# Antibody replacements against copper resistance protein CopC

The target is the bacterial copper resistance protein CopC.

Target sequence: MNTSNLLLKICSVTLLSGLLSIGNVSATDKPAIQFAPGKTSATVTGEIMGMDRDIYPIVAKAGQTMRVVAKNRYKLVLFHIQLPGAEGKYLPKAGEEDDANAWEGKLPVDGKYLIIVGAMRGKDSKYSLQVDIK

Starting antibody Fv, numbered sequentially along each chain: VH: EVQLVQSGAEVKKPGSSVKVSCKASGGSVGRAIVSWVRQAPGQGLEWMGGIISNLGIINYAQKFQGRVTITADESTSTAYMELSSLRSEDTAVYYCAREGLSEDEDSTVSWGQGTLVTVSS VL: NFMLTQPHSVSESPGKTVTISCTRSSGNIGSDYVYWYQQRPGSAPTTVIYRDTNRPSGVPDRFSGSIDSSSNSASLTISGLKTEDEADYYCQSEDDSTLTEVFGGGTKLTVL

In silico complex, binder last:
Amino acid sequence: MNTSNLLLKICSVTLLSGLLSIGNVSATDKPAIQFAPGKTSATVTGEIMGMDRDIYPIVAKAGQTMRVVAKNRYKLVLFHIQLPGAEGKYLPKAGEEDDANAWEGKLPVDGKYLIIVGAMRGKDSKYSLQVDIK
Amino acid sequence: EVQLVQSGAEVKKPGSSVKVSCKASGGSVGRAIVSWVRQAPGQGLEWMGGIISNLGIINYAQKFQGRVTITADESTSTAYMELSSLRSEDTAVYYCAREGLSEDEDSTVSWGQGTLVTVSS
Amino acid sequence: NFMLTQPHSVSESPGKTVTISCTRSSGNIGSDYVYWYQQRPGSAPTTVIYRDTNRPSGVPDRFSGSIDSSSNSASLTISGLKTEDEADYYCQSEDDSTLTEVFGGGTKLTVL
Repeated sequence: MNTSNLLLKICSVTLLSGLLSIGNVSATDKPAIQFAPGKTSATVTGEIMGMDRDIYPIVAKAGQTMRVVAKNRYKLVLFHIQLPGAEGKYLPKAGEEDDANAWEGKLPVDGKYLIIVGAMRGKDSKYSLQVDIK
Repeated sequence: EVQLVQSGAEVKKPGSSVKVSCKASGGSVGRAIVSWVRQAPGQGLEWMGGIISNLGIINYAQKFQGRVTITADESTSTAYMELSSLRSEDTAVYYCAREGLSEDEDSTVSWGQGTLVTVSS
Repeated sequence: NFMLTQPHSVSESPGKTVTISCTRSSGNIGSDYVYWYQQRPGSAPTTVIYRDTNRPSGVPDRFSGSIDSSSNSASLTISGLKTEDEADYYCQSEDDSTLTEVFGGGTKLTVL
């Protein structure tokens, strides 16, 4: 099936439950998260439709501590955090089966991490995503 | 299309409790956000709380925290709101409202017909 | 946490267009979905707009919802006003910081 790269990417990073049909699932590349001058924190907002995903790049360095918090009504918005250059590899407790809506940890490598945001059970959801790096 | 049918009107004395039911047909009560909203005579809509029972999530408005209990029974497709320590200012029409969680559920907001609760001494 | 402010009343003639505003006091109106409900006297509310701009089946397309980030408000616009549109209208949004729902105070629409 020649939807393989997009759907495979989405399926490998999405939270699918039960026997639900995987309909039209897409990933939206978002602007990289950057901090205002003098700040170590940023908040972005978004909207997840169905089983779609939002992908936020963020450049960081090994040894920094990153904190990520997703907020939405009833905590239905979750994320994964993918390691730089490593499709299918995630930070501990921020993987496909961890159902993270909050995460904090020390970063193991330099590079561009991907914060991949989705909604539980495909509920259309607006959210805020706060990212801090120290 | 989901229909919500609520229990009938009640007259209560101050200090007592009331439990209002909301039965859903044509959709799940557990795979939905079920909200309780009240309206005092001549007043606007006031949110009391909501539940997503399949996820074990319940939220209450601070004003009602400690007096309101919201539950659901998926086997009967019925949600409940119980309000305790009733006062005369609790006289209102109580509504349930439902929004489905998933693409397979009706995700518009459906309203029950309302339940008048009168608190008088 | 935040309030939604609506005008207390609006009036307009049949056939004309009215816009009912819903202004959010803090945070971003676009951060949370906005819903609009119609309530005729003696009746339960019914949904005319859900999740910002969507109309349920059976709601005429002369009802529309919009979000204006610059004024931090949502609007319900009713064109081609009919006398049956005379009702109270409520906006509602979600407050993620408190995990609660917030209603506007309501607007009485009179069609003269």

All structures here are predicted, and the binding outcomes are computed from them rather than measured.

## Design 1

What happens on changing light-chain Tyr33 to Asp? The tyrosine hydrogen-bonds to CopC Glu47 and rests against Glu47, Asp124, Ser125 and Lys126.

Result: This is expected to hurt binding, so the starting design remains the baseline. The variant cannot be placed reliably on CopC. Aspartate probably covers too little of this surface, and it brings negative charge toward two acidic residues.

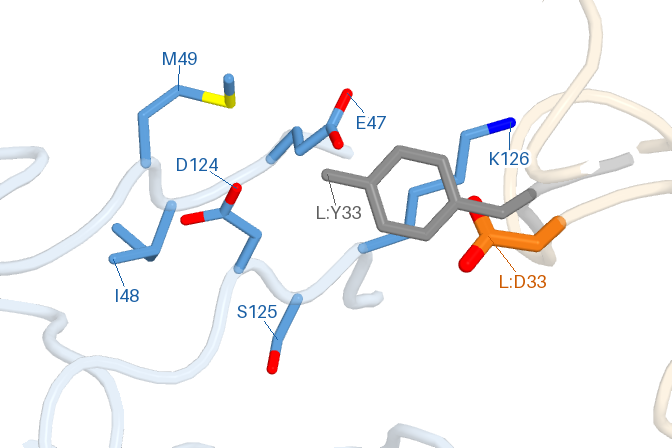
Light-chain Tyr33 to Asp, with the old side chain gray, the new one orange, and CopC residues including Glu47, Asp124 and Lys126 blue. Here and below, any dashes link polar atoms that lie close in one sampled model; the text counts only contacts that most of the models share.

## Design 2

Heavy-chain Glu99 forms salt bridges with CopC Arg73 and Lys123 and lies against the lysine. How does Glu99 to Trp fare?

Result: The replacement is expected to hurt and is dropped. No dependable binding arrangement emerges, plausibly because a bulky, neutral ring cannot balance the two positive charges.

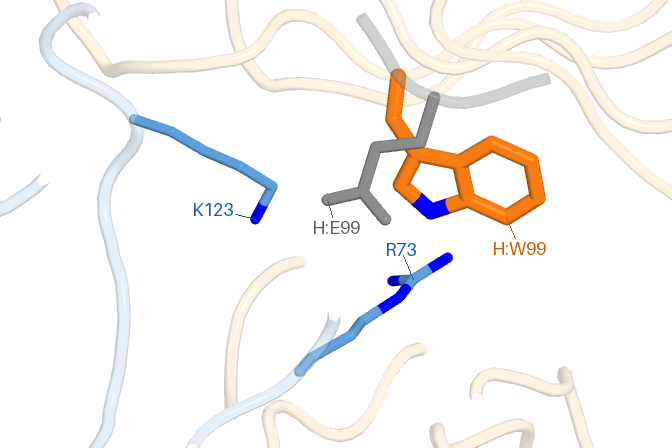
Heavy-chain Glu99 to Trp beside CopC Arg73 and Lys123.

## Design 3

What does heavy-chain Ile52 to Met do, where the isoleucine sits against CopC Tyr74?

Result: It is expected to hurt, and Ile52 stays. The modelled complex becomes uncertain. Both residues are hydrophobic, so the branched, less flexible shape of isoleucine may be what suits the ring.

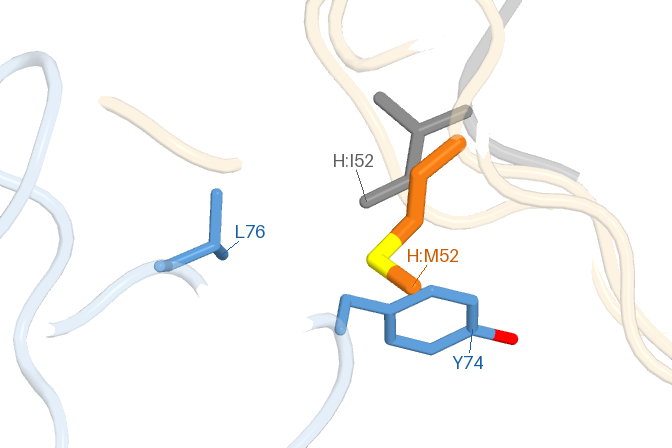
Heavy-chain Ile52 to Met, overlaid on the baseline near CopC Tyr74 and Leu76.

## Design 4

Light-chain Glu94 lies along CopC Arg73 and forms a salt bridge with it. What follows from Glu94 to Phe?

Result: Phenylalanine is expected to help, and this design becomes the baseline. Phe94 still contacts Arg73, now joined by light-chain Tyr35, while light-chain Asp96 loses its packing against CopC Asn72. An aromatic ring may suit arginine's flat end, and the salt bridge may be dispensable because heavy-chain Glu99 and light-chain Glu101 already pair with that charge.

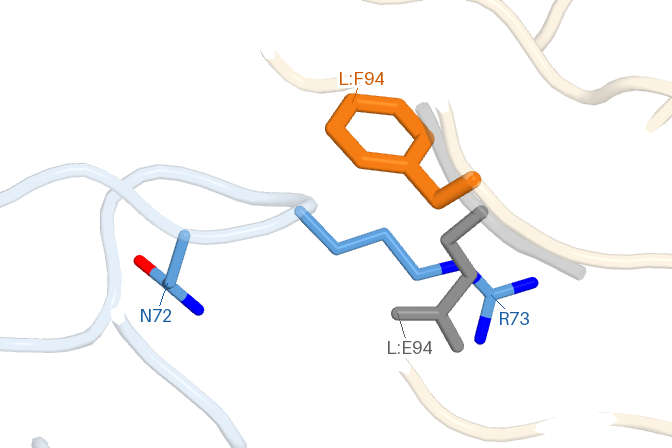
Light-chain Glu94 to Phe with CopC Asn72 and Arg73.

## Design 5

Light-chain Asn28 has no consistent contact with CopC. What is the effect of Asn28 to Ser?

Result: Little change is expected, and the baseline keeps Asn28. Serine finds no lasting partner on the target either.

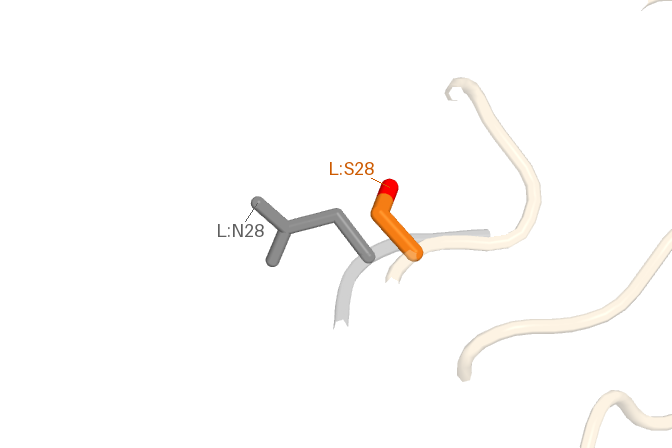
Light-chain Asn28 to Ser, with no CopC residue close enough to draw.

## Design 6

What if light-chain Tyr33 to Thr is paired with light-chain Arg51 to Tyr? Tyr33 spans CopC Glu47 and Asp124 through Lys126. Arg51 rests on CopC Asp124 in a salt bridge, close to the like charge of Lys123.

Result: The pair is expected to hurt greatly and is set aside. The antibody's position on CopC is unresolved. Losing the ring and losing the salt bridge could both contribute, but their shares cannot be separated.

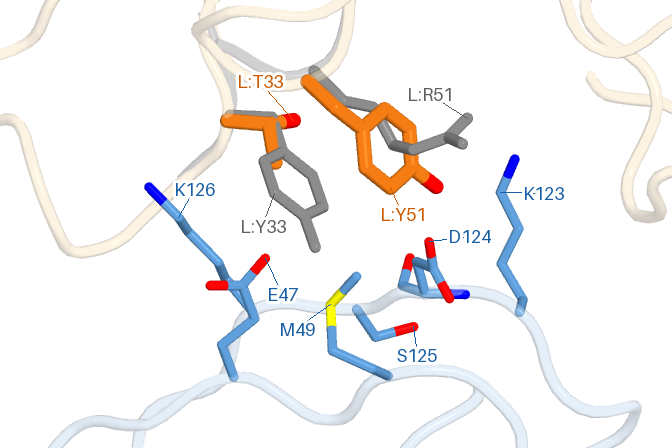
Light-chain Tyr33 to Thr and Arg51 to Tyr, overlaid on the baseline near CopC Glu47, Lys123, Asp124 and Lys126.

## Design 7

Heavy-chain Ser102 only grazes CopC Arg121. How does Ser102 to Asp compare?

Result: Predicted binding is about the same, so Ser102 stays. Aspartate does form a salt bridge with Arg121, but the attraction may merely repay the cost of stripping water from the charges.

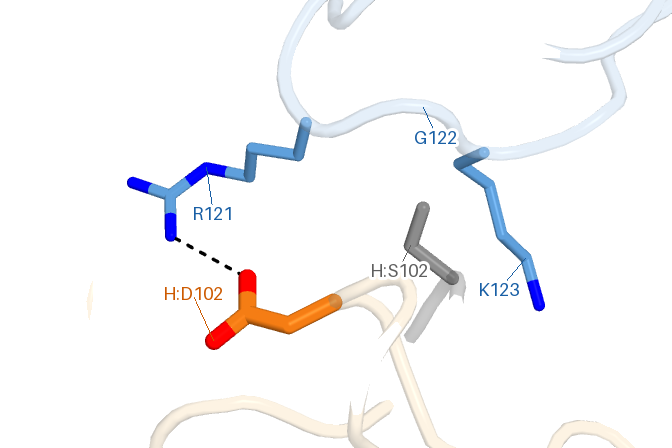
Heavy-chain Ser102 to Asp beside CopC Arg121, Gly122 and Lys123.

## Design 8

What comes of combining heavy-chain Ile33 to Trp with light-chain Tyr33 to Gly? The isoleucine contacts CopC Tyr74, while the antibody's tyrosine covers CopC Glu47 and Asp124 through Lys126.

Result: Together they are expected to hurt severely, and the baseline stands. No trustworthy complex is predicted. Glycine removes the side chain entirely and tryptophan might crowd Tyr74, though neither is tested alone.

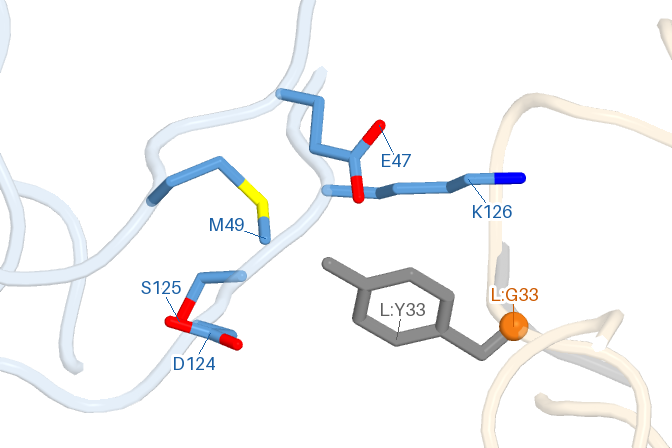
Light-chain Tyr33 to Gly, overlaid on the baseline near CopC Glu47, Asp124 and Lys126.

## Design 9

How do heavy-chain Ser102 to Gly and light-chain Tyr33 to Leu fare together? The serine brushes CopC Arg121, and the tyrosine hydrogen-bonds to CopC Glu47 while covering the nearby surface.

Result: Neither is kept, as the combination is expected to hurt greatly. Its placement is too uncertain to assign contacts. Leucine lacks the flat ring and hydroxyl, which may matter here, and glycine could also loosen the heavy-chain loop.

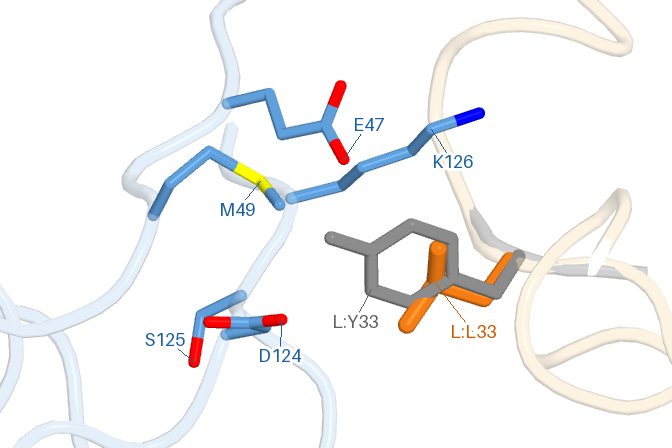
Light-chain Tyr33 to Leu, overlaid on the baseline near CopC Glu47, Asp124 and Lys126.

## Design 10

What about heavy-chain Asp106 to Glu, at a CDR-H3 position without a regular partner on CopC?

Result: The replacement is expected to be neutral and is not carried forward. Glutamate keeps the charge and, despite its length, gains no stable contact.

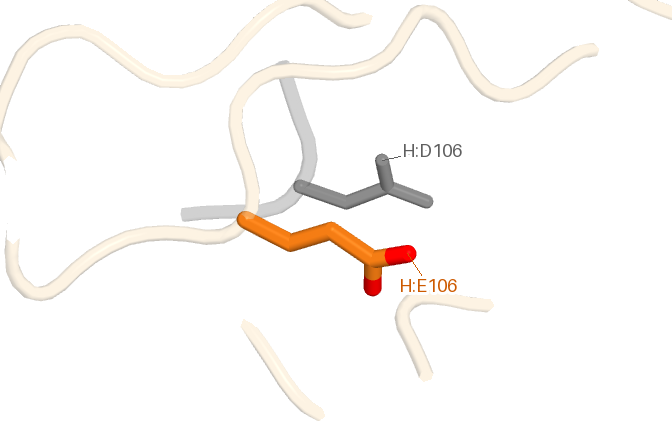
Heavy-chain Asp106 to Glu, with no CopC residue near enough to show.

## Design 11

The backbone of light-chain Gly30 hydrogen-bonds to CopC Lys126, part of the patch that light-chain Tyr33 covers. What happens with Gly30 to Gln plus Tyr33 to Lys?

Result: These are expected to hurt badly, leaving the baseline unchanged. The prediction settles on no reliable arrangement. Lysine could in principle pair with CopC Glu47 or Asp124, but probably cannot stand in for a broad ring. Glutamine may also disturb the backbone at position 30.

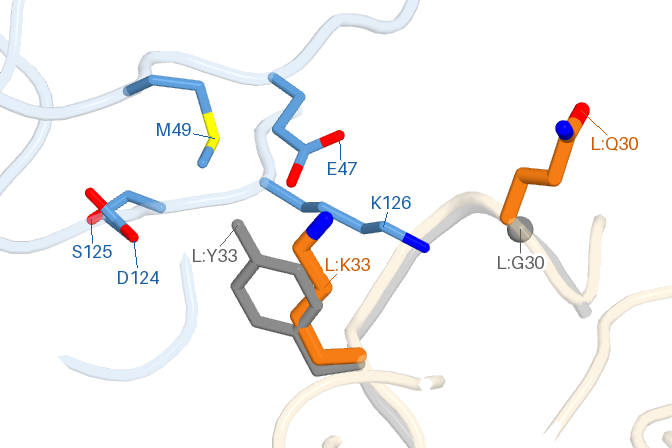
Light-chain Gly30 to Gln and Tyr33 to Lys, overlaid on the baseline near CopC Glu47, Asp124 and Lys126.

## Design 12

What do heavy-chain Arg31 to Asn and heavy-chain Ser107 to Asp do together? Arg31 has no persistent target contact, and Ser107 just reaches CopC Lys123.

Result: The pair is expected to help, and both enter the baseline. Asn31 hydrogen-bonds to CopC Arg121, while Asp107 still only skims Lys123. Heavy-chain Leu101 now rests against Arg121, and light-chain Tyr35 loses its packing with CopC Arg73. Removing a positive charge and adding a negative one may suit this basic loop, but neither replacement can be credited alone.

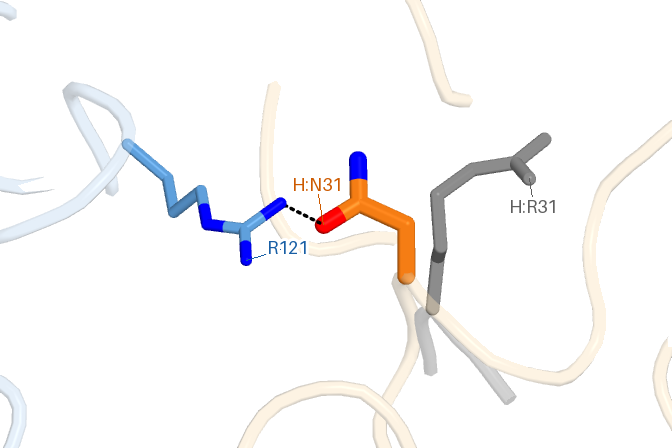
Heavy-chain Arg31 to Asn beside CopC Arg121.

## Design 13

Light-chain Arg51 lies against CopC Asp124 and pairs with its charge, near Lys123. What is the effect of Arg51 to Pro?

Result: Proline is expected to hurt greatly, so Arg51 remains. The new residue makes no sustained contact with CopC. The lost salt bridge and packing likely outweigh any relief from repulsion by Lys123, and proline may also distort CDR-L2.

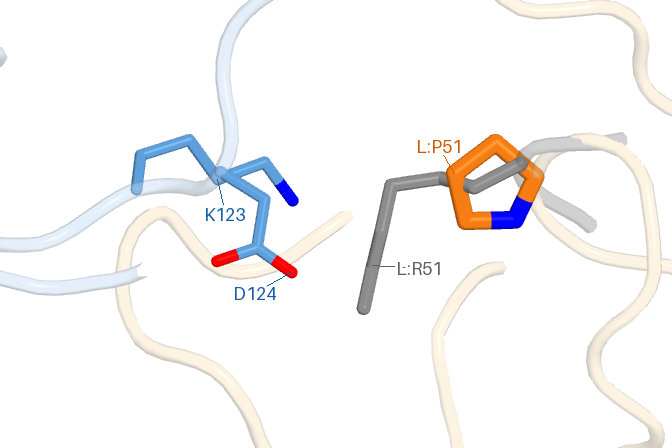
Light-chain Arg51 to Pro with CopC Lys123 and Asp124.

## Design 14

How does heavy-chain Ser102 to Pro fare, where the serine makes only glancing contact with CopC Arg121?

Result: This is expected to hurt and is not adopted. Proline lies against CopC Arg121, Gly122 and Lys123, and light-chain Tyr35 regains CopC Arg73, but heavy-chain Leu101 loses its packing against Arg121. The rigid ring may reshape CDR-H3 at a cost that the added contacts do not cover.

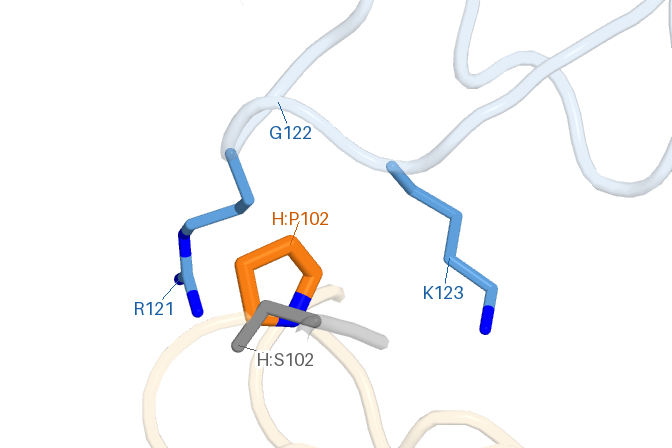
Heavy-chain Ser102 to Pro beside CopC Arg121, Gly122 and Lys123.

## Design 15

Light-chain Pro56 does not consistently touch CopC. What follows from Pro56 to Ala?

Result: No appreciable difference is expected, and the baseline holds. Alanine likewise has no regular contact with the target.

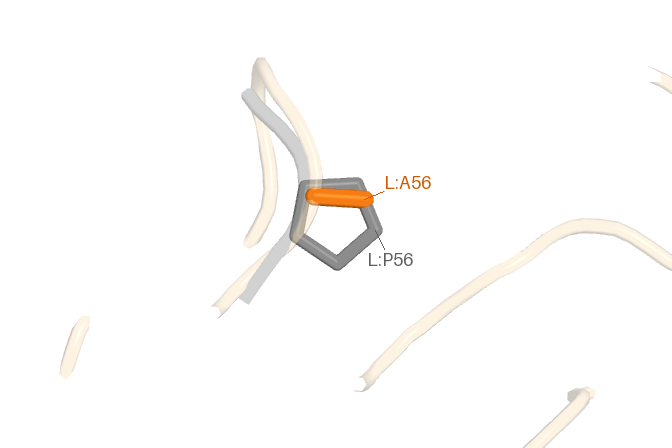
Light-chain Pro56 to Ala, with no CopC residue within drawing range.

## Design 16

What does light-chain Leu99 to Asp do, where the leucine has no lasting contact with CopC?

Result: Aspartate is expected to help and joins the baseline. It forms a salt bridge with CopC Lys75, and light-chain Tyr35 again rests against CopC Arg73. The gain plausibly comes from giving that lysine an acidic partner.

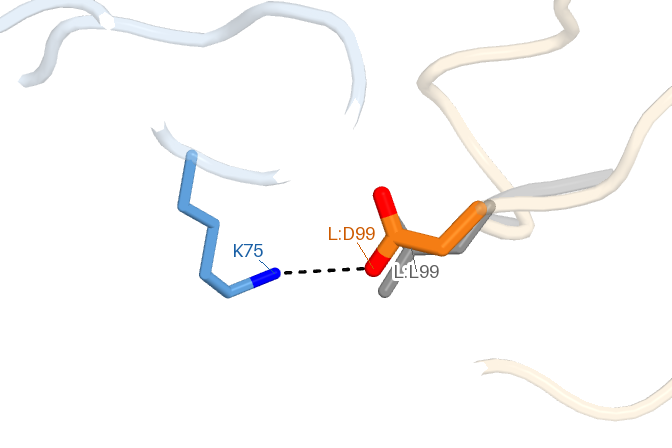
Light-chain Leu99 to Asp beside CopC Lys75.

## The resulting antibody

Design 16 is the best overall and is predicted to bind far better than the start. It carries heavy-chain Arg31 to Asn and Ser107 to Asp, with light-chain Glu94 to Phe and Leu99 to Asp.

Final sequence: VH: EVQLVQSGAEVKKPGSSVKVSCKASGGSVGNAIVSWVRQAPGQGLEWMGGIISNLGIINYAQKFQGRVTITADESTSTAYMELSSLRSEDTAVYYCAREGLSEDEDDTVSWGQGTLVTVSS VL: NFMLTQPHSVSESPGKTVTISCTRSSGNIGSDYVYWYQQRPGSAPTTVIYRDTNRPSGVPDRFSGSIDSSSNSASLTISGLKTEDEADYYCQSFDDSTDTEVFGGGTKLTVL

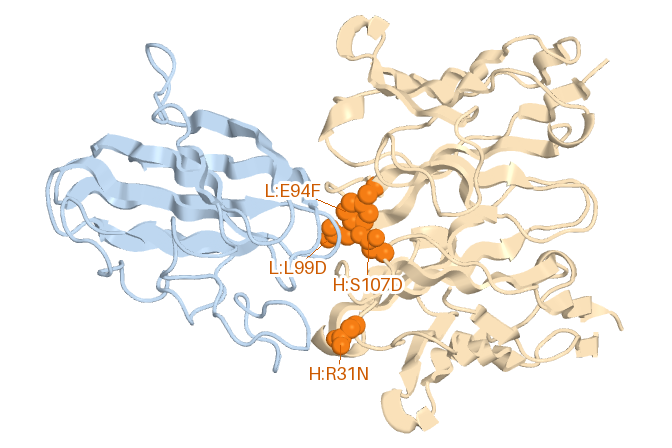
The whole final complex, with CopC pale blue, the antibody pale orange, and side chains that differ from the start as orange spheres.

## What does CopC want from a binder?

The predictions favor acidic partners for CopC's basic residues: heavy-chain Glu99 for Arg73 and Lys123, and light-chain Asp99 for Lys75. Light-chain Glu101 and Asp52, neither of them varied, pair with Arg73 and Lys126 respectively. With its charge already met, Arg73 appears to prefer an aromatic neighbor at light-chain 94.

They also favor tyrosine at light-chain 33 across CopC Glu47 and Asp124 through Lys126, and arginine at light-chain 51 against Asp124. CopC Tyr74 sits among heavy-chain Ile33, Ile52 and Ile57, where even methionine at 52 is expected to hurt. Heavy-chain Asn31, which hydrogen-bonds to CopC Arg121, is favored together with heavy-chain Asp107, although the latter ends up near the like charge of CopC Asp124.

The predictions argue against giving up light-chain Tyr33, light-chain Arg51 or heavy-chain Glu99, and against proline at heavy-chain 102. They show little gain from modest replacements that stay out of contact, and even a new salt bridge, as at heavy-chain 102, need not improve expected binding.